# Side-chain substitutions in a minibinder against a flavin reductase

The surface covered by the binder on the flavin reductase of *Micromonospora arborensis* comprised a pair of strands, nearby loops and short helical segments, with aromatic side chains lying among polar and charged ones. The binder, a helical protein of 83 residues, met it mainly through its third and fourth helices and the loop joining them.

Target sequence: MTGTDVLTTWPTSSAYRSAARTFASGVTVVSTRYRGQVEAKTVSAFCSLSLEPAMVSVAIGTNSPLIWAIRSTRRFGISVLHDSQPDVSRHFARSAADRPDETLPDFVDTGGTPVLADCLSWFTCELAAAVPAGDHQILIGHVTDVETRPGRPLIHHGGGYRCLGPDLETTT

Starting binder sequence: SKSPLEVMYALLEEHREEFARLFEEHGVPFTPEAVQELVREKRESGELANFLKDLERFLKAGMPEEDAKDFLLQFMENGLARR

The predicted pose of the binder on its target:
Amino acid sequence: MTGTDVLTTWPTSSAYRSAARTFASGVTVVSTRYRGQVEAKTVSAFCSLSLEPAMVSVAIGTNSPLIWAIRSTRRFGISVLHDSQPDVSRHFARSAADRPDETLPDFVDTGGTPVLADCLSWFTCELAAAVPAGDHQILIGHVTDVETRPGRPLIHHGGGYRCLGPDLETTT
Amino acid sequence: SKSPLEVMYALLEEHREEFARLFEEHGVPFTPEAVQELVREKRESGELANFLKDLERFLKAGMPEEDAKDFLLQFMENGLARR
């Protein structure tokens, strides 16, 4: 600590969120099956981390039961959402205890790992590491299988959901 | 049957040695006072209520005691790591 400024250098939560929201992202649902039940959470903090070996990362709130469930099962699925699925995103963004009683999207197990039956793409993963980072953990996964389908992604930007706009095909 | 809160305290008692090791690893003595303070912090933040709802959901799904203990260990560790 080099003085009083260190104690006041942290941005407010509001300032942090305002800045973070300018970075557009896709949207995923991360899932695992614990004792017959799917635990799932909406995650925007996805990274295609490594090609060789194939690895991904996702950041999940430390207090999420999904963290515990994945550490227990050592497997997780990542489903990238279509632009038609903002309601799926909203549903799994809530804690499991607060989710409304509505028709849930179907999950299918692939290699012992649930992924959304309807999604733009999915990854199945073995847990390689769980790294604490403030109020989140970064889960690093070895990718065991993938599938990609036609469609356009759900975009998260500015605290809201968006579709991709027209291509920027401007050449001269 | 026991409430999720009663289950939590029963796990702390039944697995005292493991929780004591966890607290020691974070430089906190495993005393009733230290546990009460951590629980108070978790209650005030709303984290305790969420944990108990999740614990109850998992117990209804057939979570064995060993898993419930590990789930509680993770919950307590998250609070201790922030100290």

All structures, and all judgements of whether binding rose, fell or held, came from computation rather than measurement. Each design was built on and compared with the baseline, the best design up to that point.

## 1. F58Y/D67K/D70H

Phe58, in helix 3, lay against the target's Tyr34, Glu39, Pro65 and Trp68. In helix 4, Asp67 hydrogen-bonded to Tyr34 and touched Trp68, which Asp70 only grazed. The prediction was a large regression from the baseline. No reliable pose emerged, and the added hydroxyl, the charge reversal and the histidine could not be assessed separately.

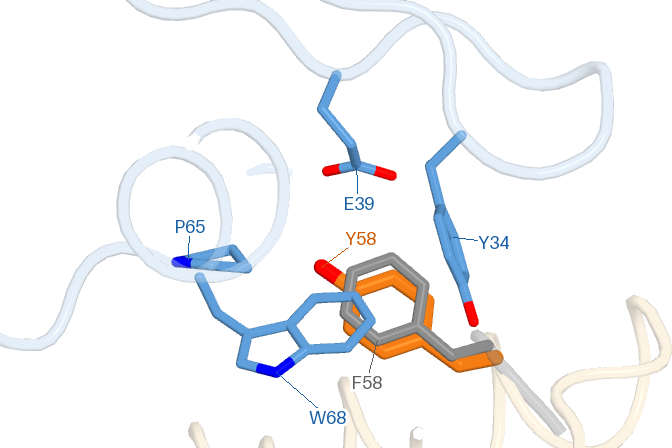
F58Y (old side chain gray, new orange), overlaid on the earlier pose beside target Tyr34, Glu39, Pro65 and Trp68 (blue). The close-ups each come from a single predicted structure, whose polar contacts are dashed; some don't hold up in repeat predictions, and the text doesn't count them.

## 2. E37A/M63I/Q74F

Glu37, in helix 2, made no lasting target contact. Met63, in the loop, rested on the target's Tyr34 and Trp68, and Gln74, in helix 4, on Trp68. The combination was a probable wash. Ala37 stayed clear, Ile63 kept methionine's partners, and Phe74 additionally reached the target's Ile67, although offsetting effects could have been hidden.

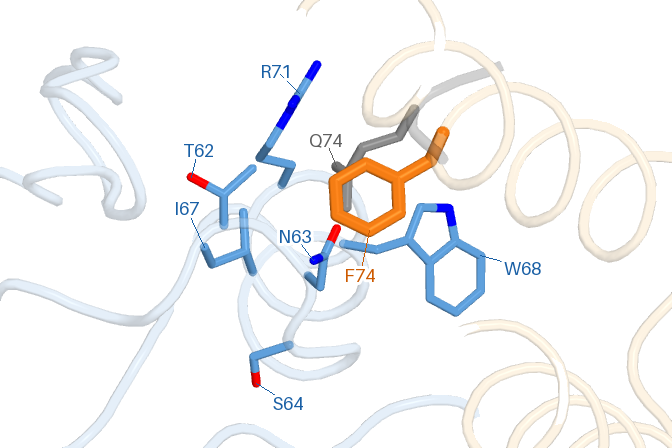
Q74F near target Ile67, Trp68 and Arg71.

## 3. F58E/A61Q/M63K

Phe58 and Met63 shared the target's Tyr34 and Trp68, while Ala61, in helix 3, brushed Arg35 and Gln37. The resulting binder was predicted to be far looser than the baseline. It could not be placed with confidence. Charges on an aromatic surface were plausibly costly to desolvate, and Glu58 may also have repelled the target's Glu39.

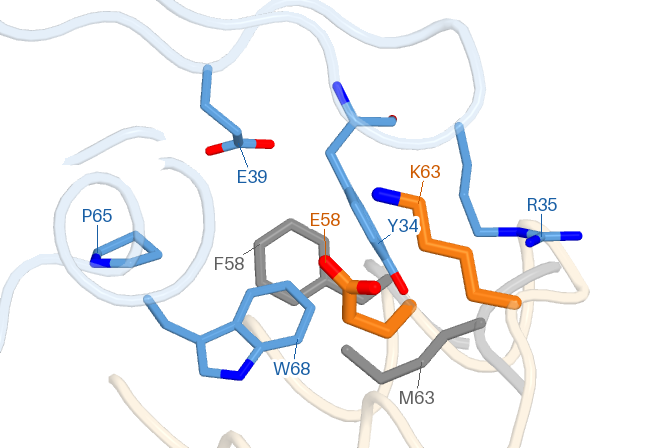
F58E and M63K overlaid on the earlier pose, with target Tyr34, Glu39 and Trp68.

## 4. N78Q

Asn78, in helix 4, lay against the target's Thr62 and hydrogen-bonded to its backbone and to Asn63. No appreciable change from the baseline was predicted. The longer amide kept the Thr62 interactions but lost the bond to Asn63, suggesting that this bond contributed little.

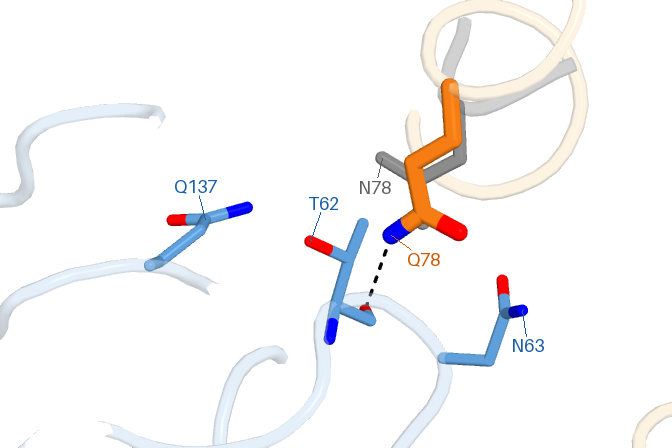
N78Q beside target Thr62 and Asn63.

## 5. M63I

Here the loop methionine, which spanned the target's Tyr34 and Trp68, was replaced alone. The result was a probable impairment. Ile63 retained only Trp68, and the binder's Phe58 also lost Tyr34. A branched side chain may have fitted less readily than flexible methionine, although Ile63 had kept both partners in design 2, where the accompanying substitutions perhaps compensated.

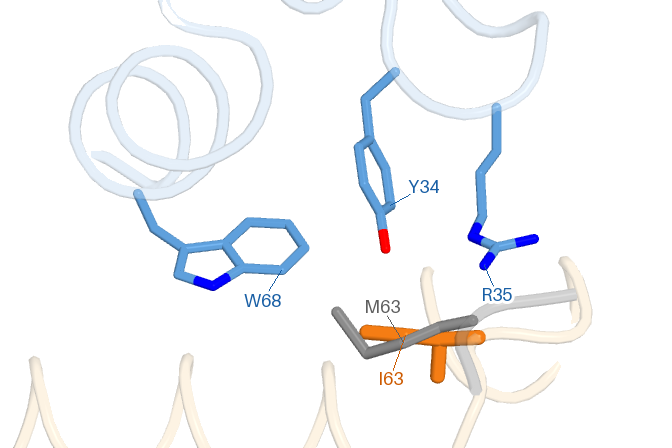
M63I with target Tyr34, Arg35 and Trp68.

## 6. D67N/F71L/R82Y

Along helix 4, Asp67 hydrogen-bonded to the target's Tyr34, Phe71 leaned on Trp68, and Arg82 scarcely reached Asn63. This design was expected to bind much more loosely than the baseline. It yielded no dependable pose. A weaker hydrogen-bond acceptor at 67 or reduced aromatic packing at 71 could have been responsible, but no substitution was isolated.

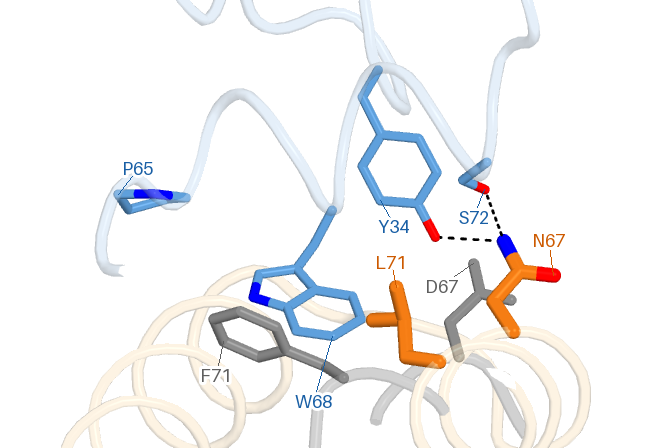
D67N and F71L near target Tyr34, Pro65 and Trp68.

## 7. E47D/P64T/Q74M

Glu47, in helix 3, hydrogen-bonded to the target's Asn63; the loop residue Pro64 rested on Arg35, and Gln74 on Trp68. The set was a predicted improvement and became the baseline. Asp47 and Thr64 kept only marginal contacts, whereas Met74 touched both Ile67 and Trp68 of the target. Extra nonpolar packing was a plausible cause, but credit belonged to the set, particularly as Phe74 had reached the same residues in design 2 without a net gain.

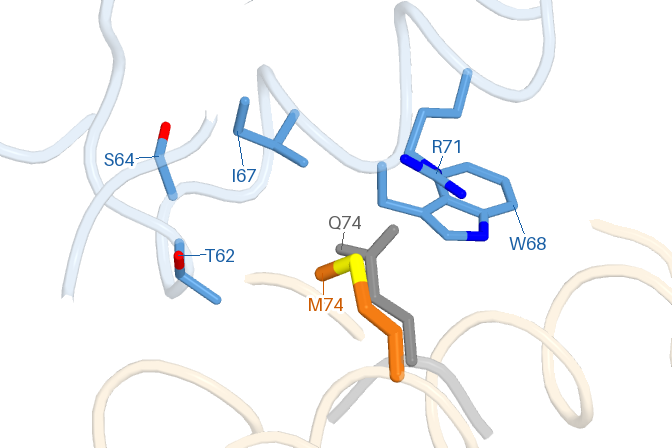
Q74M near target Ile67, Trp68 and Arg71.

## 8. K53D

Lys53, in helix 3, lay against the target's Ala97. Its replacement proved a probable impairment. Asp53 hardly reached Ala97, and the binder's Phe71 lost a contact with Pro65 present in the new baseline. Because the target's Asp98 lay nearby, charge repulsion may have mattered more than the shorter reach.

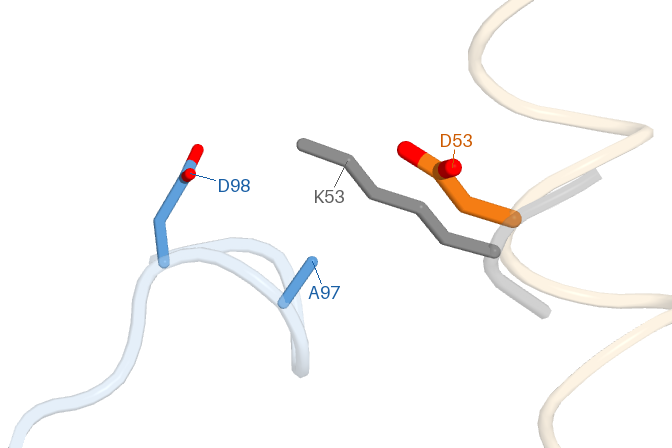
K53D beside target Ala97 and Asp98.

## 9. A61I

The small side chain of Ala61 only skimmed the target's Arg35 and Gln37. The isoleucine variant was predicted to bind more tightly and was carried forward as the baseline. Ile61 packed against Tyr34 and Gln37 and made a backbone hydrogen bond with Arg35, while the binder's Asp67 regained packing against Tyr34. The added hydrophobic bulk probably filled vacant space and seated the end of helix 3 more closely.

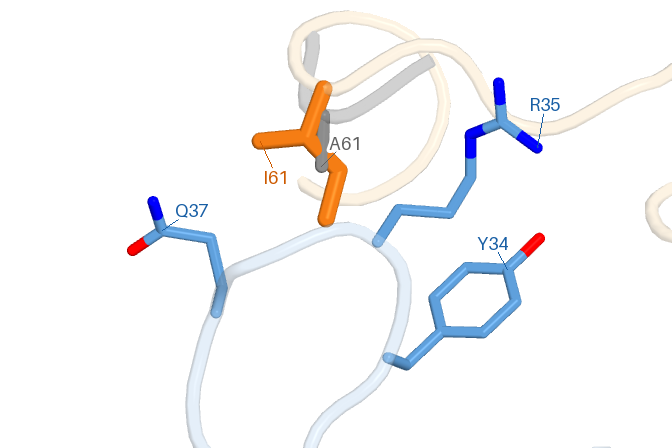
A61I with target Tyr34, Arg35 and Gln37.

## 10. R57N/F58Y/F71V

Arg57, in helix 3, formed a salt bridge with the target's Glu39, while Phe58 and Phe71 both contacted Pro65 and Trp68. A severe regression was predicted. No credible pose remained, perhaps because the ion pair and aromatic packing were disturbed together. Tyr58 had also featured in design 1, but was never examined alone.

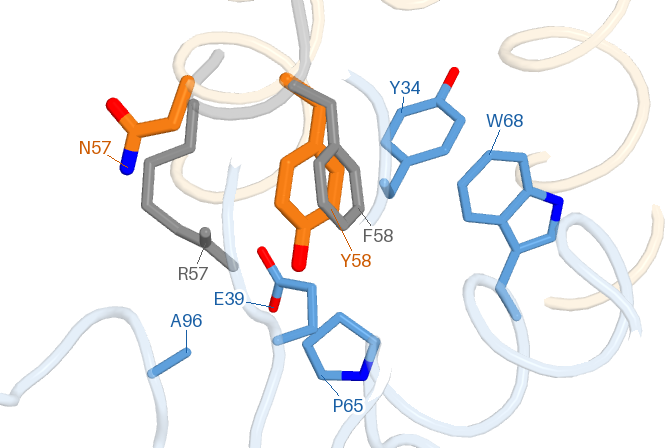
F58Y and R57N overlaid on the earlier pose, with target Tyr34, Glu39, Pro65 and Trp68.

## 11. F58G

This substitution removed the ring lying among the target's Tyr34, Glu39, Pro65 and Trp68. It was a probable impairment, and a large one. The binder had no well-defined placement. Glycine presumably left a central cavity and may also have destabilized helix 3.

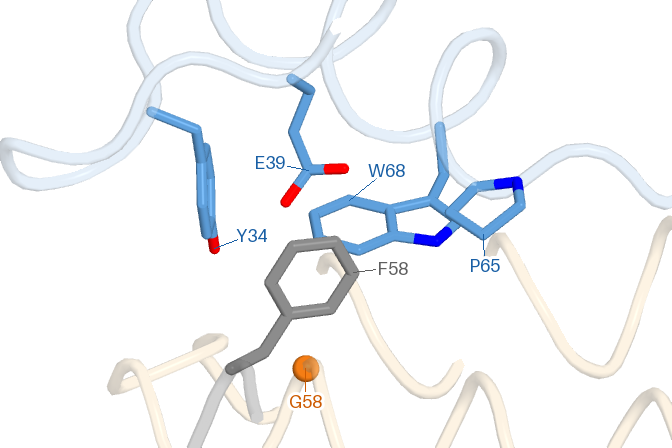
F58G amid target Tyr34, Glu39, Pro65 and Trp68.

## 12. R57A/I61D/D67T

Arg57 paired with the target's Glu39, Ile61 covered Tyr34 and Gln37, and Asp67 hydrogen-bonded to Tyr34. The modelled binder was far looser than the baseline. Without a trustworthy pose, the lost salt bridge, the charge at a packing position and the altered hydrogen-bond partner all remained possible causes.

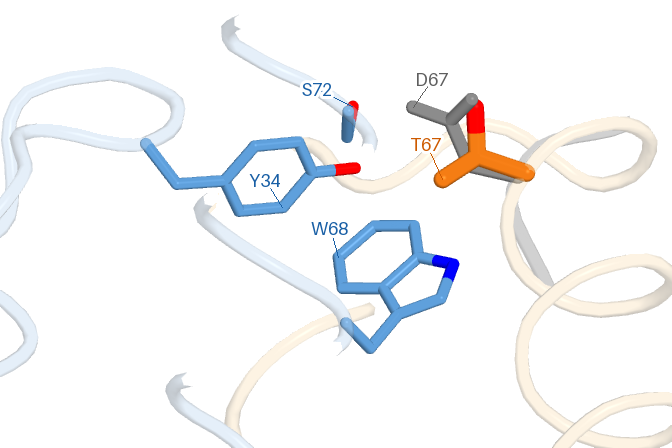
D67T overlaid on the earlier pose, near target Tyr34, Trp68 and Ser72.

## 13. F58I

Phe58, set between the target's Tyr34, Pro65 and Trp68, was exchanged for a branched aliphatic residue. The calculation indicated a major regression. Again no convincing pose was found, implying that hydrophobicity alone could not replace the reach and flat face of the ring.

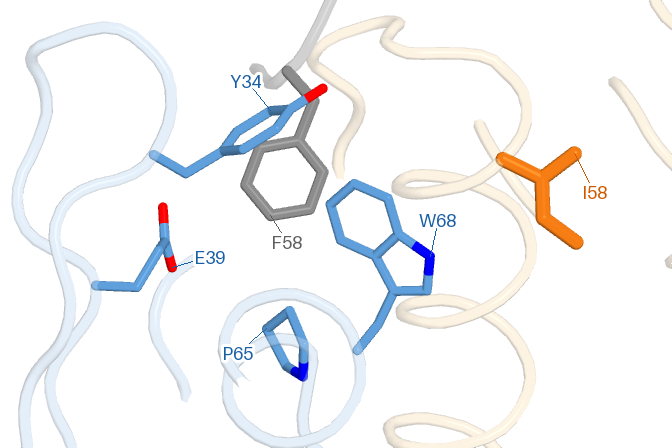
F58I overlaid on the earlier pose, with target Tyr34, Glu39, Pro65 and Trp68.

## 14. F58M

Methionine, long and flexible, took the place of the same ring against the target's Tyr34, Glu39, Pro65 and Trp68. The outcome was a probable impairment, again large. This time a pose was retained, with Met58 keeping every partner except Pro65. The site thus appeared to need the breadth of a phenyl ring, and possibly its aromatic interactions.

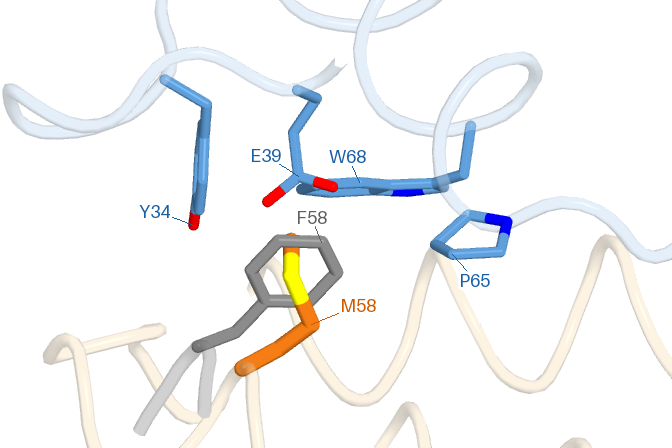
F58M among target Tyr34, Glu39, Pro65 and Trp68.

## 15. K53S/I61V/M74L

Lys53 touched the target's Ala97, Ile61 its Tyr34, Arg35 and Gln37, and Met74 its Ile67 and Trp68. This binder was predicted to be about as tight as the baseline, which was kept. Val61 and Leu74 preserved those neighbours, although Val61 lacked the backbone hydrogen bond. Ser53 all but lost Ala97, so the penalty in design 8 more likely reflected negative charge, unless compensation occurred here.

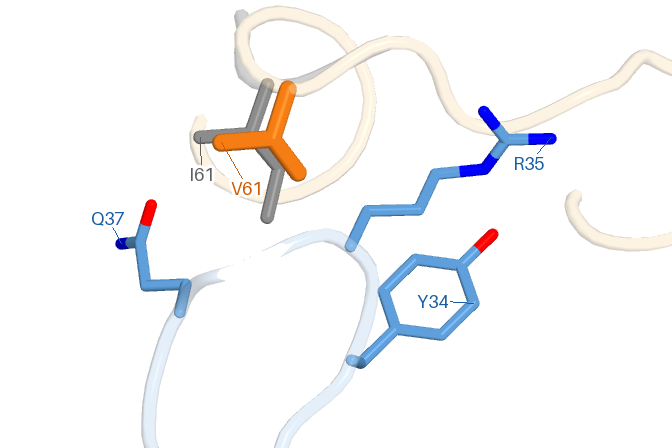
I61V with target Tyr34, Arg35 and Gln37.

## 16. R57K

Arg57, the salt-bridge partner of the target's Glu39, was replaced with another cation. The prediction was a regression from the baseline. Lys57 still formed the bridge, so the contacts did not explain the loss. Arginine's guanidinium group may simply have offered better hydrogen-bonding geometry.

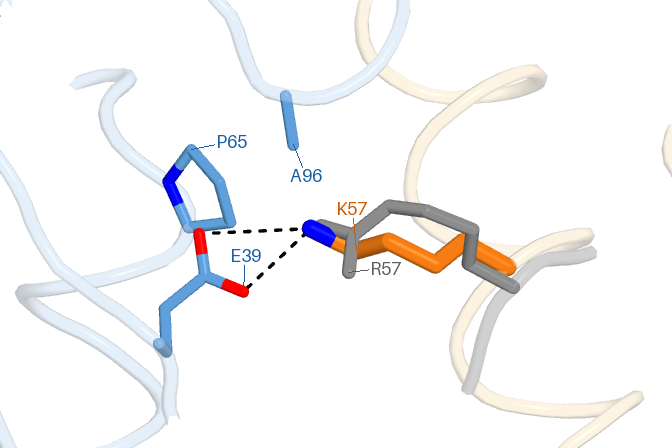
R57K near target Glu39, Pro65 and Ala96.

## The final design and the preferences of the target

Design 9 was the best overall. It carried E47D/A61I/P64T/Q74M, had a confidently modelled interface, and was predicted to bind far better than the starting design.

Final binder sequence: SKSPLEVMYALLEEHREEFARLFEEHGVPFTPEAVQELVREKRESGDLANFLKDLERFLKIGMTEEDAKDFLLMFMENGLARR

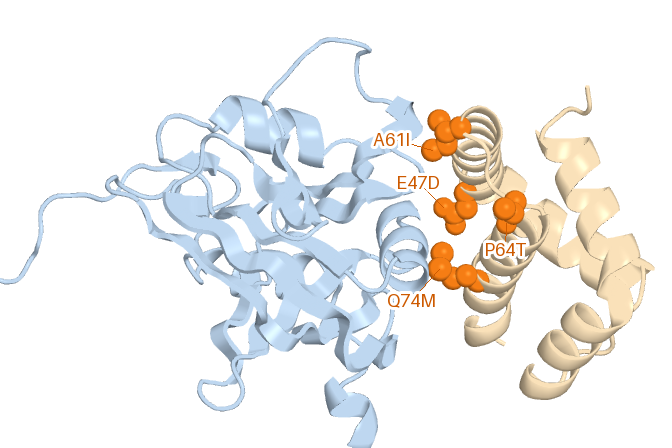
The final complex, with the target pale blue, the binder pale orange and the substituted side chains as orange spheres.

The predictions favored close nonpolar coverage of the target's Tyr34, Pro65, Ile67 and Trp68. On the binder, this meant phenylalanine at 58 above all, methionine rather than isoleucine at 63, and a branched hydrophobic residue at 61. Methionine or leucine suited position 74, although neither was tested alone.

Among the binder's polar residues, arginine was preferred at 57, opposite the target's Glu39, while either amide served at 78 against the backbone of the target's Thr62. Asp67 and Phe71 seemed worth retaining, though they were changed only in combination. The predictions argued against aspartate at 53, against every replacement tried at 58 and, less conclusively, against charged side chains at 61 and 63.